User: The target is Thoeris anti-defense 2, from Bacillus phage SP01.

Target sequence: MKTKMSFGEALEVLKQGMQVYRSGWNGKNMFLFLKSSDALASDFGFGFGEYINEPVFGNIIFIKTADNKIHAWVPSQTDVLAEDWDIVS

Starting nanobody, numbered sequentially along the chain: QLQLVESGGGLVQAGGSLRLSCTASGSAYTMGWFRQGPGKEREFVASISVGDGSTYYVDSVKGRFTISRDNAKNTLYLQMNSLKSEDTAVYYCAALTPGIGGSIKHWGKGTRVTVSS

Here is the predicted structure of the unmutated complex.
Amino acid sequence: MKTKMSFGEALEVLKQGMQVYRSGWNGKNMFLFLKSSDALASDFGFGFGEYINEPVFGNIIFIKTADNKIHAWVPSQTDVLAEDWDIVS
Amino acid sequence: QLQLVESGGGLVQAGGSLRLSCTASGSAYTMGWFRQGPGKEREFVASISVGDGSTYYVDSVKGRFTISRDNAKNTLYLQMNSLKSEDTAVYYCAALTPGIGGSIKHWGKGTRVTVSS
């Protein structure tokens, strides 16, 4: 039996590096992924010069959209309250 | 070129136990198990973070399966107890490594588990 997850459960596996999606997104090949602060720093070559208290990245959730683009994810209330989250396999 | 080699699959009666192993050729930050039953899509089973050891299980296996890892041997385990016929599947080891667009998921070739009535 396939189990669907709440967003809280989806968030836990996002933190592990898994990709998640809503069941209604399945035919659109859309998914979320999280990049940690360390991964973002590495990818961007973080360094703003000689800052005292230099800023650090926070974790960011991204969405791969149906048109094959990556955006920062802005959840809707219906996304956060949904219980049809699943792990890309 | 991360390589994952599973072992430990076999035939077992319902209610029985099996322990699966997966040896990785390199580093990953999360490892896990997926399975594919006959005529079904591959589905998530369990995962473990290499760093802090935190685990997550699909509801259908909670309380019956235990994921663990031996860091020194770079080996992932799945202890499967109280097996049911619906657990029949090819079990795949998976490992996550860093990628620009998110994690890169690497797959083993799978090990077959058959649970007979």
């Amino acid at each position: 039996m396939k189990t669907k997850m709440s967003f809280g459960e989806a968030l836990e596996v996002l933190k592990q590096g898994m990709q998640v999606y809503r069941s209604g997104w399945n035919g659109k090949n859309m998914f979320l992924f999280l990049k940690s602060s360390d991964a973002l720093a590495s990818d961007f070559g973080f360094g703003f010069g000689e800052y005292i208290n230099e800023p650090v990245f926070g974790n960011i959730i991204f969405i791969k959209t149906a048109d094959n683009k990556i955006h920062a994810w802005v959840p809707s209330q219906t996304d956060v309250l949904a219980e049809d989250w699943d792990i890309v396999s | 070129q991360l390589q994952l080699v599973e072992s430990g699959g076999g035939l077992v009666q319902a209610g029985g136990s099996l322990r699966l192993s997966c040896t990785a050729s390199g580093s990953a930050y999360t490892m896990g198990w997926f399975r594919q039953g006959p005529g079904k899509e591959r589905e998530f089973v369990a995962s473990i973070s290499v760093g802090d050891g935190s685990t997550y299980y699909v509801d259908s296996v909670k309380g019956r399966f235990t994921i663990s890892r031996d860091n020194a041997k770079n080996t992932l385990y799945l202890q499967m107890n109280s097996l049911k016929s619906e657990d029949t599947a090819v079990y795949y080891c998976a490992a996550l490594t860093p990628g620009i667009g998110g994690s890169i998921k690497h797959w083993g070739k799978g090990t077959r588990v058959t649970v007979s009535s």

Expert: The structures and effects described here are a model's predictions, plausible but not verified by measurement.

User: The first trial is T30N/G101L. Is it predicted to enhance affinity, reduce it, or be neutral?

Expert: T30N/G101L is predicted to reduce affinity greatly. In the starting binder, T30 rests against target Q16 and hydrogen-bonds to its backbone, while G101 only grazes target F33. The variant has no reliable placement on the target, so its contacts cannot show which mutation is responsible. The starting design remains the parent sequence.

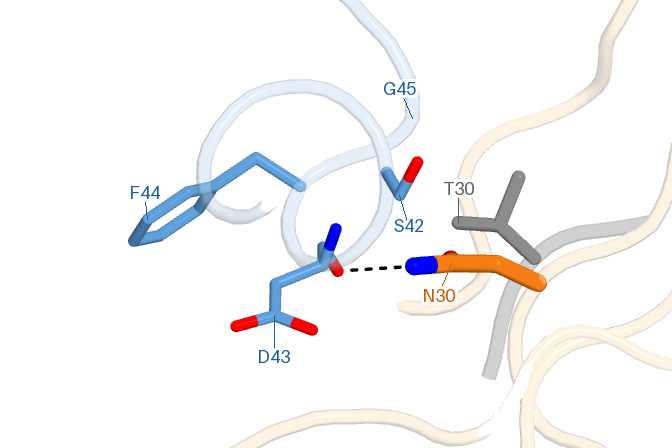
T30N with the old binder overlaid on the new pose, showing the old side chain in gray, the new one in orange, and target S42, D43, F44 and G45 in blue. Each close-up shows one of several predicted models, with close polar atoms joined by dashes; only those that persist from model to model count as bonds in the text.

User: Judge S47W/G99D: does predicted binding drop?

Expert: Yes, it is predicted to drop sharply. Binder S47 hydrogen-bonds to target Q16, and binder G99 bonds through its backbone to target K35. Tryptophan may crowd the first site, or aspartate may restrict the loop at the second, but no dependable pose emerges to settle this.

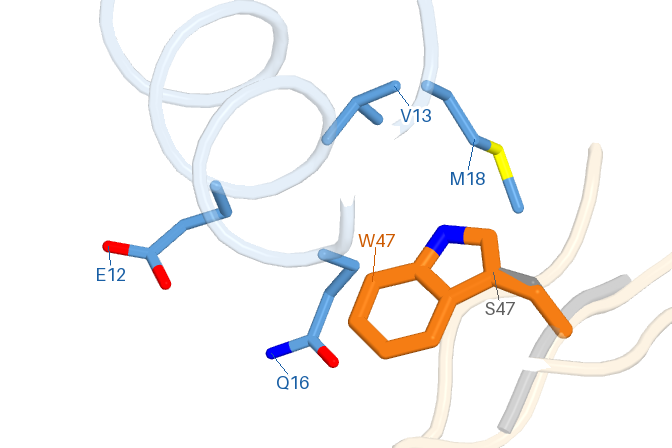
S47W with target E12, V13, Q16 and M18.

User: After L96N/G102L, is binding expected to go down?

Expert: Yes, predicted binding goes far down. Binder L96 lies against target G17 and M18, and binder G102 skims target F33 and K35. A polar asparagine plausibly suits the methionine less well than leucine does, though the variant's position is uncertain and either mutation could contribute.

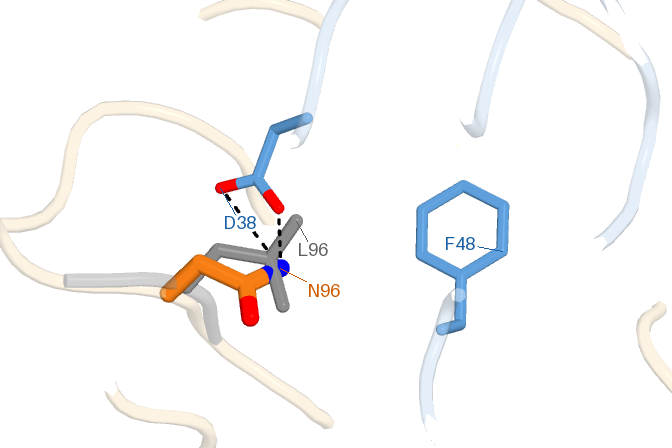
L96N with target D38 and F48, the old binder overlaid on the new pose.

User: Classify T30L/G102D by its predicted effect on affinity.

Expert: It is strongly affinity-reducing in the model. Leucine has no hydroxyl to continue the hydrogen bond from binder T30 to the backbone of target Q16, and aspartate adds bulk and charge where the binder loop passes target F33 and K35. Without a trustworthy complex, both remain possible causes.

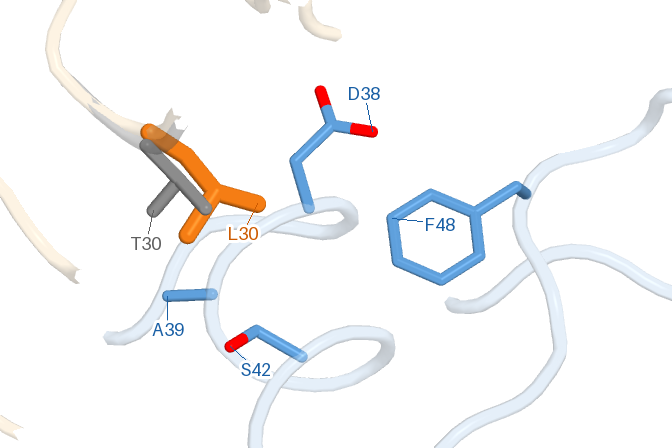
T30L with target D38, A39, S42 and F48, the old binder overlaid on the new pose.

User: Judge T30N/S54T: does modelled binding drop?

Expert: Yes, modelled binding drops steeply. Both binder positions engage target Q16 in the parent sequence, S54 through its own backbone, and the variant cannot be placed with confidence. Every variant that replaces T30 so far fares badly, which casts suspicion on that change without isolating it.

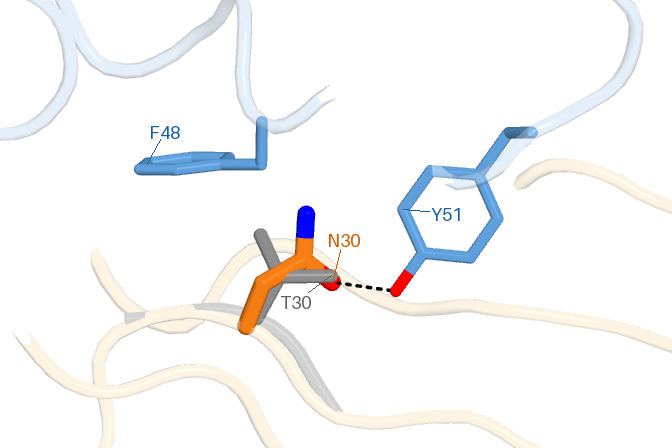
T30N with target F48 and Y51, the old binder overlaid on the new pose.

User: With Y29S, does predicted binding go down?

Expert: No, it is predicted to stay about level. Binder Y29 only brushes target Q16 and G17, and serine makes no lasting contact. Elsewhere, binder F34 meets target M18, binder E41 forms a salt bridge with target K2, and the backbone of binder F44 bonds to target T3. Hydrogen bonds from binder S54 and S103 to target Q16 and G17 disappear. The tyrosine seems dispensable, but the mutation is not carried forward.

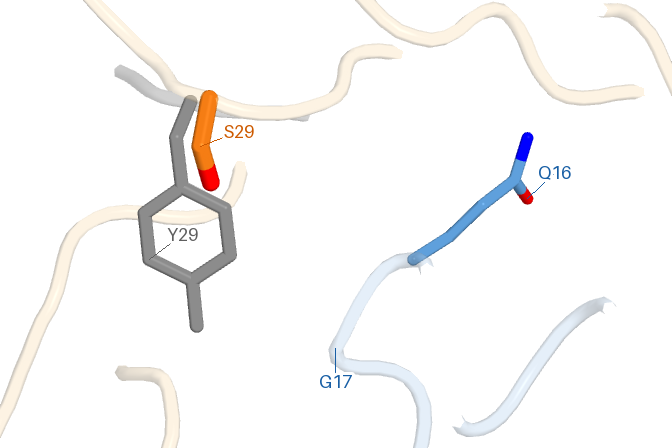
Y29S with target Q16 and G17.

User: Is S49N/L96I expected to be affinity-enhancing, affinity-reducing, or neutral?

Expert: It is expected to reduce affinity by a wide margin. Binder S49 has only a glancing contact with target Q16, whereas binder L96 covers target G17 and M18. Isoleucine is still hydrophobic but branches closer to the backbone, which may spoil that fit. The pose is unreliable, and S49N could share the blame.

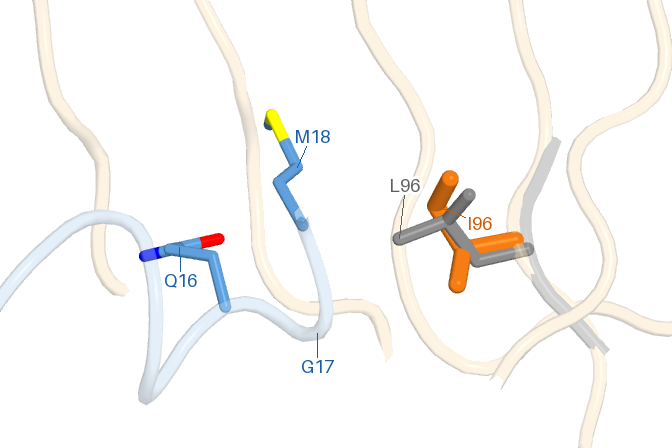
L96I with target Q16, G17 and M18.

User: Judge I100Q/G102W: does computed binding fall?

Expert: Yes, computed binding falls a long way. The backbone of binder I100 hydrogen-bonds to target K35, and binder G102 sits at the edge of target F33 and K35. Glutamine could in principle keep a backbone bond, so a reshaped or crowded loop is one possibility, but there is no credible pose to confirm it.

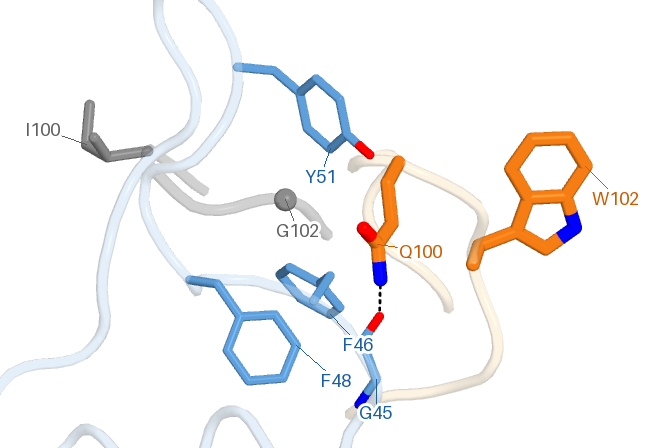
I100Q/G102W with target G45, F46, F48 and Y51, the old binder overlaid on the new pose.

User: After Y56N/I100K, does predicted binding go down?

Expert: Yes, it is predicted to weaken severely. The ring of binder Y56 lies across target M5, E9 and V13, a surface that asparagine is probably too small to cover. Lysine at binder position 100 might also repel target K35. Neither idea can be checked, since the variant's placement is unresolved.

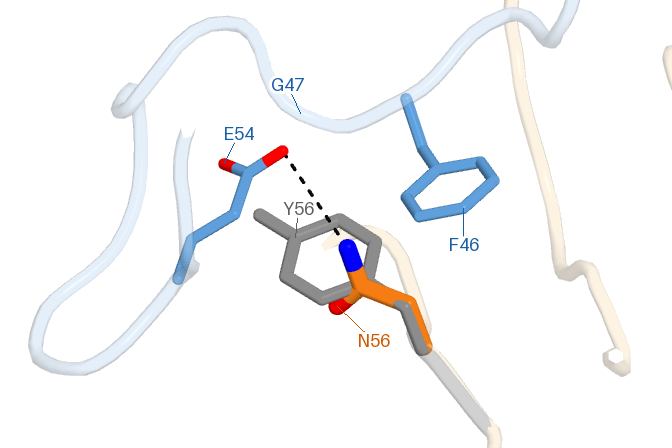
Y56N with target F46, G47 and E54, the old binder overlaid on the new pose.

User: Classify the predicted effect of Y29F/S49N.

Expert: It is roughly neutral for predicted affinity. Binder F29 settles against target G17, while N49, like the serine before it, hardly reaches target Q16. Binder E41 gains a salt bridge to target K2, and binder S54 trades its backbone bond to target Q16 for a side-chain one. Binder T30 and F34 lose their close packing with target Q16 and I87, respectively. The changes appear to cancel, and the parent sequence stays.

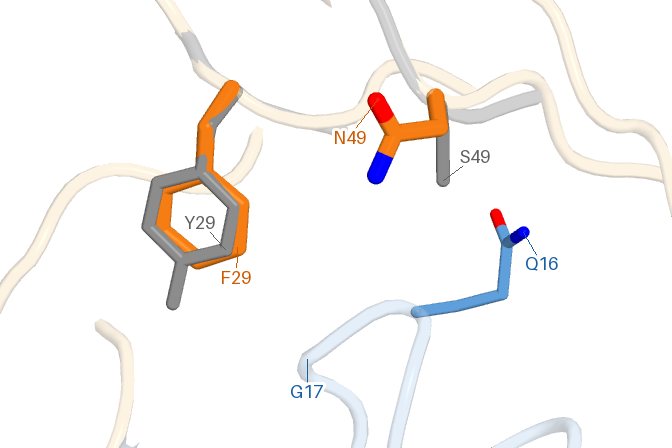
Y29F/S49N with target Q16 and G17.

User: Judge T30N alone: is binding expected to drop?

Expert: Yes, a large drop is expected, with no convincing bound arrangement. This mutation alone could therefore account for the earlier pairs containing it, which reveal little about G101L or S54T. Asparagine can hydrogen-bond too, so the inference is that target Q16 suits threonine's particular combination of a short reach, a hydroxyl and a methyl group.

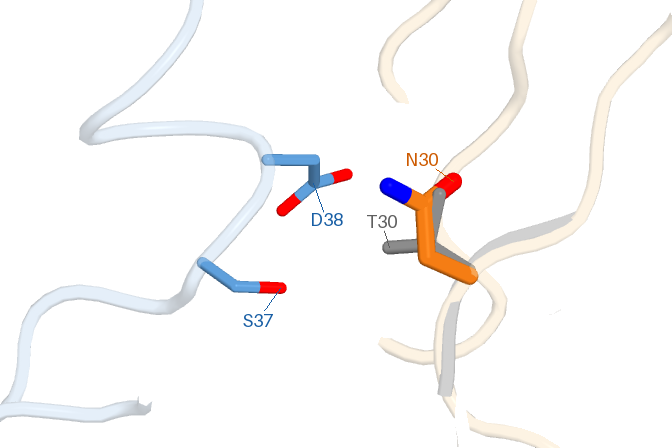
T30N with target S37 and D38, the old binder overlaid on the new pose.

User: After S49T/S103E, does modelled binding go down?

Expert: Yes, it goes down heavily in the model. Binder S103 hydrogen-bonds to the backbone of target G17, and a longer, charged glutamate is unlikely to reproduce that bond. Threonine adds a branch where binder S49 grazes target Q16. No firm pose is available to separate these effects.

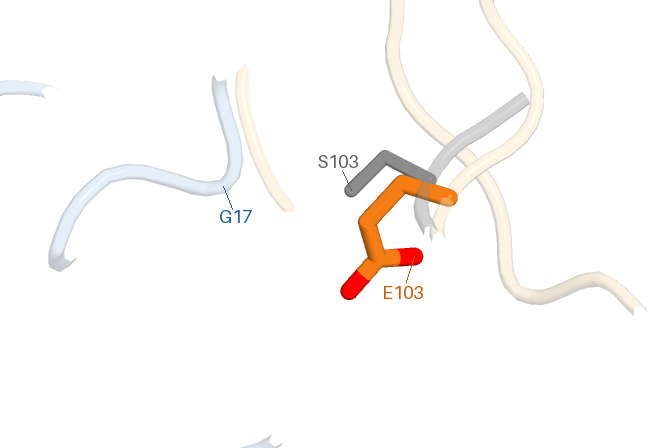
S103E with target G17.

User: How does S49N alone classify in the predictions?

Expert: It is predicted to be affinity-reducing, and its placement is doubtful. The faint contact between binder S49 and target Q16 does not explain this. The loss is milder than with S49N/L96I, suggesting that L96I has its own cost, while the level result for Y29F/S49N suggests that F29 compensates for the asparagine.

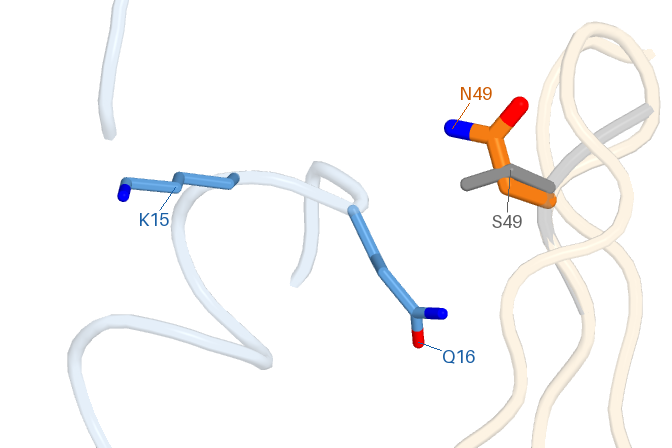
S49N with target K15 and Q16.

User: Judge S49Q/G99D: does predicted binding drop?

Expert: Yes, predicted binding drops. Glutamine lengthens the binder side chain beside target Q16, and aspartate replaces the glycine whose backbone bonds to target K35. Both variants with G99D lose ground and lack a secure pose, but neither tests it alone. The parent sequence is still the starting design.

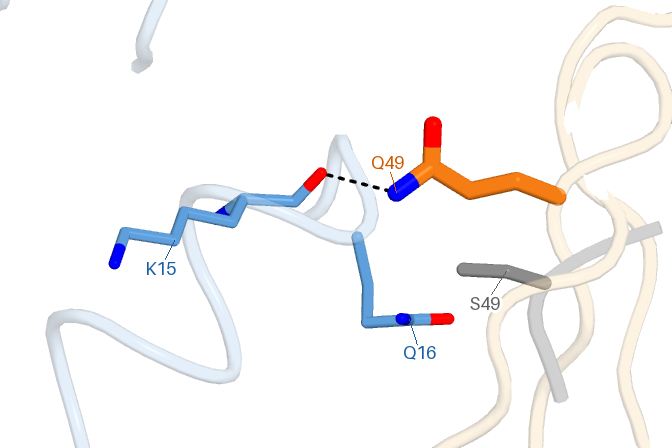
S49Q with target K15 and Q16.

User: After Y29F/S49R, is binding expected to go down?

Expert: No, it is expected to go up instead. Both binder positions move from marginal to close contact: F29 rests on target G17, and R49 lies along target Q16 and hydrogen-bonds to the backbone of K15. Binder S54 adds a bond to target Q16, binder Y56 shifts from target M5 and E9 to E12 and Q16, and binder F34 leaves target I87.

This variant differs from the neutral Y29F/S49N only at position 49, so arginine appears to make the difference, at least alongside F29. Its length probably lets it reach a backbone carbonyl that shorter side chains miss. Y29F/S49R becomes the parent sequence.

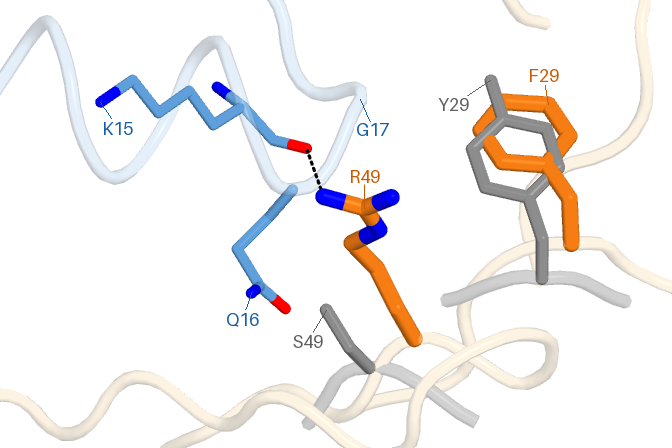
Y29F/S49R with target K15, Q16 and G17.

User: Classify the predicted effect of G101V/G102V on this parent sequence.

Expert: It is affinity-reducing in the model. In the parent sequence, the backbone of G101 bonds to target Q19, and G102 skims target F33 and K35. Binder V101 instead touches target F33 and bonds through its backbone to K35, while binder V102 meets target F31 and F33. Binder S47 and Y56 gain contact with target M18 and M5, but binder F29 and S103 both let go of target G17. The branched valines may stiffen the loop at the expense of its existing bonds. They are not kept.

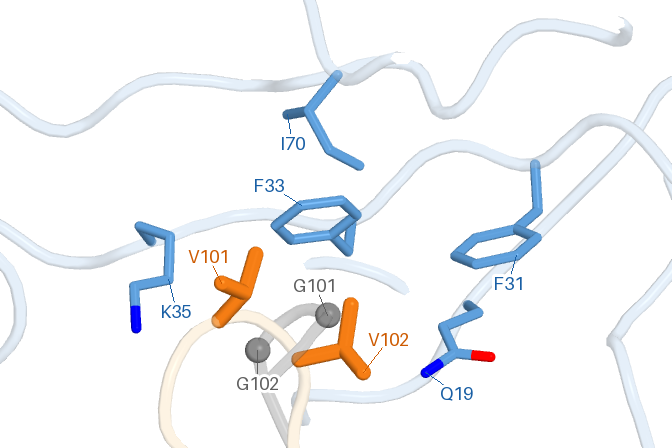
G101V/G102V with target Q19, F31, F33, K35 and I70, the old binder overlaid on the new pose.

User: Judge I48L/T55L: does computed binding drop?

Expert: No, computed binding holds about steady. Both original binder residues are on the fringe of target Q16, and L55 stays there. The backbones of binder L48 and R49 gain hydrogen bonds to that glutamine, while R49 stops lying against it. Neither leucine side chain finds a surface to cover, which may be why little changes. The parent sequence is retained.

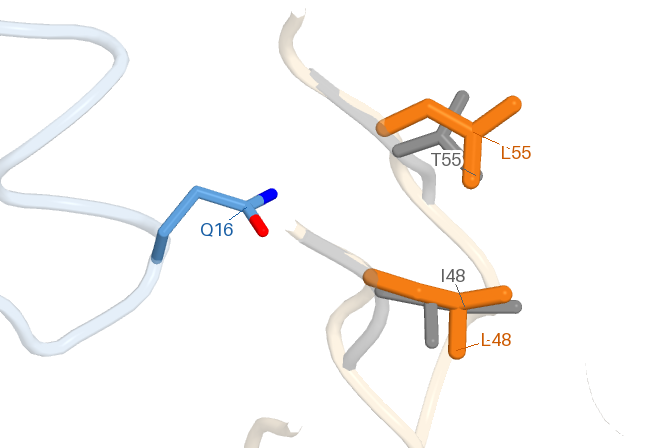
I48L/T55L with target Q16.

User: After S103G/K105F, does predicted binding go down?

Expert: No, predicted binding rises. Binder K105 hydrogen-bonds to the backbone of target V88, whereas F105 nestles against target M18, I87 and S89. Binder G103 holds on to the backbone of target G17, using its own backbone in place of the serine hydroxyl. Binder F34 and R42 also reach target M1, and binder F44 reaches target V13. Covering a largely hydrophobic patch is plausibly worth more than the lysine's bond, though neither mutation is tested alone. Both join the parent sequence.

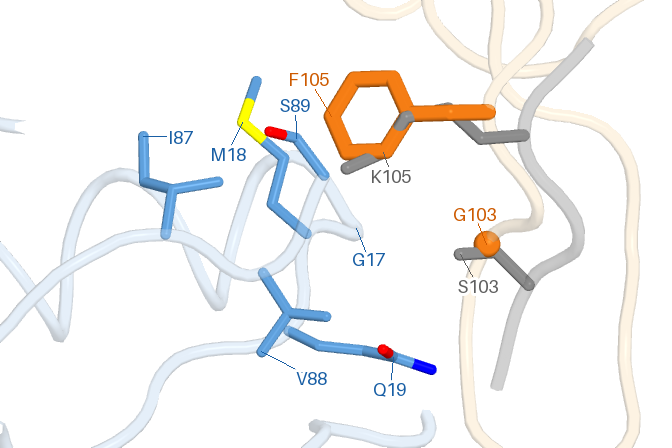
S103G/K105F with target G17, M18, Q19, I87, V88 and S89.

User: Is G101F predicted to enhance affinity, reduce it, or be neutral?

Expert: It is predicted to enhance affinity slightly. Binder F101 keeps the glycine's backbone bond to target Q19 and sets its ring against target F31, F33 and I70, a natural match for an aromatic side chain. The backbone of binder G103 also bonds to target Q19, and binder Y56 regains target E9.

The gain may be small because target Q16 loses its packing with binder S47 and Y56 and a bond to the backbone of binder I48. Unlike the valine pair, this mutation leaves G102 in place, which may help the loop keep its hydrogen bonds. G101F is carried forward.

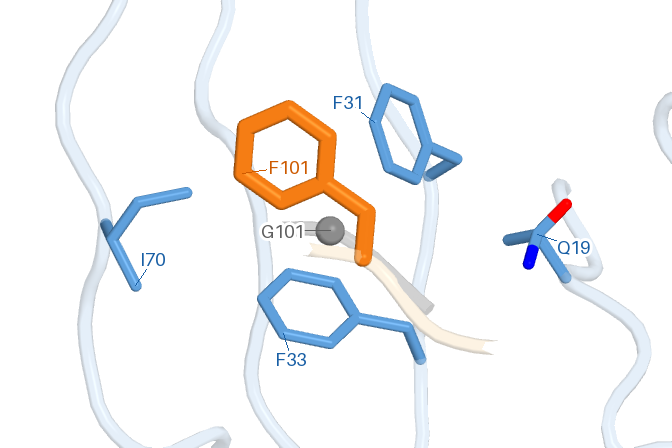
G101F with target Q19, F31, F33 and I70.

User: Which design comes out best overall?

Expert: It is the one carrying Y29F/S49R/G101F/S103G/K105F, which has a confidently modelled interface and is predicted to bind far better than the starting nanobody.

Its sequence is: QLQLVESGGGLVQAGGSLRLSCTASGSAFTMGWFRQGPGKEREFVASIRVGDGSTYYVDSVKGRFTISRDNAKNTLYLQMNSLKSEDTAVYYCAALTPGIFGGIFHWGKGTRVTVSS

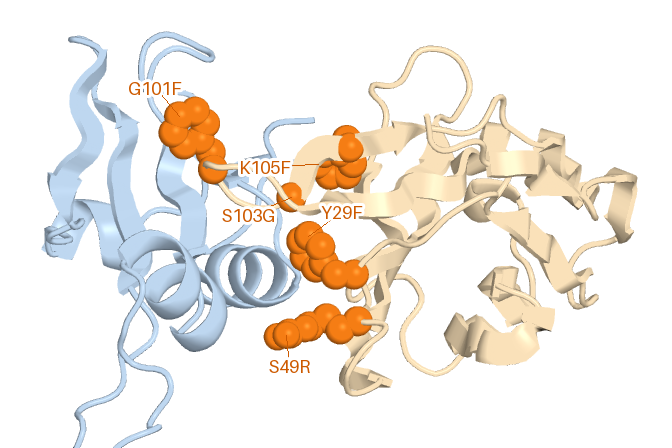
The whole final complex, with the target in pale blue, the binder in pale orange, and the side chains that differ from the start as orange spheres.

User: What does this target want from a binder?

Expert: The predictions favor hydrogen bonds along target K15 to Q19, often to the backbone, with hydrophobic contacts around them. On the binder, that means threonine at 30 and serines at 47 and 54 around target Q16, plus a long arginine at 49, paired with F29, to reach target K15. The backbone at binder positions 101 and 103 engages target Q19 and G17.

They also favor aromatic or leucine side chains over the nonpolar surfaces. Binder F34, F44, L96, F105 and W107 together cover target V13, M18, I87 and their neighbors, and binder Y56 lies on the target helix at E9, E12 and V13. A ring at binder position 101 adds a little against target F31, F33 and I70.

The clearest thing to avoid is replacing binder T30, and asparagine at 49 is also unfavorable without F29. With less certainty, because the evidence comes from paired mutations, the predictions argue against bulk at binder position 47, a small polar residue at 56, substitutes for L96 or I100, acidic residues at 99 or 103, and giving up the glycine at 102.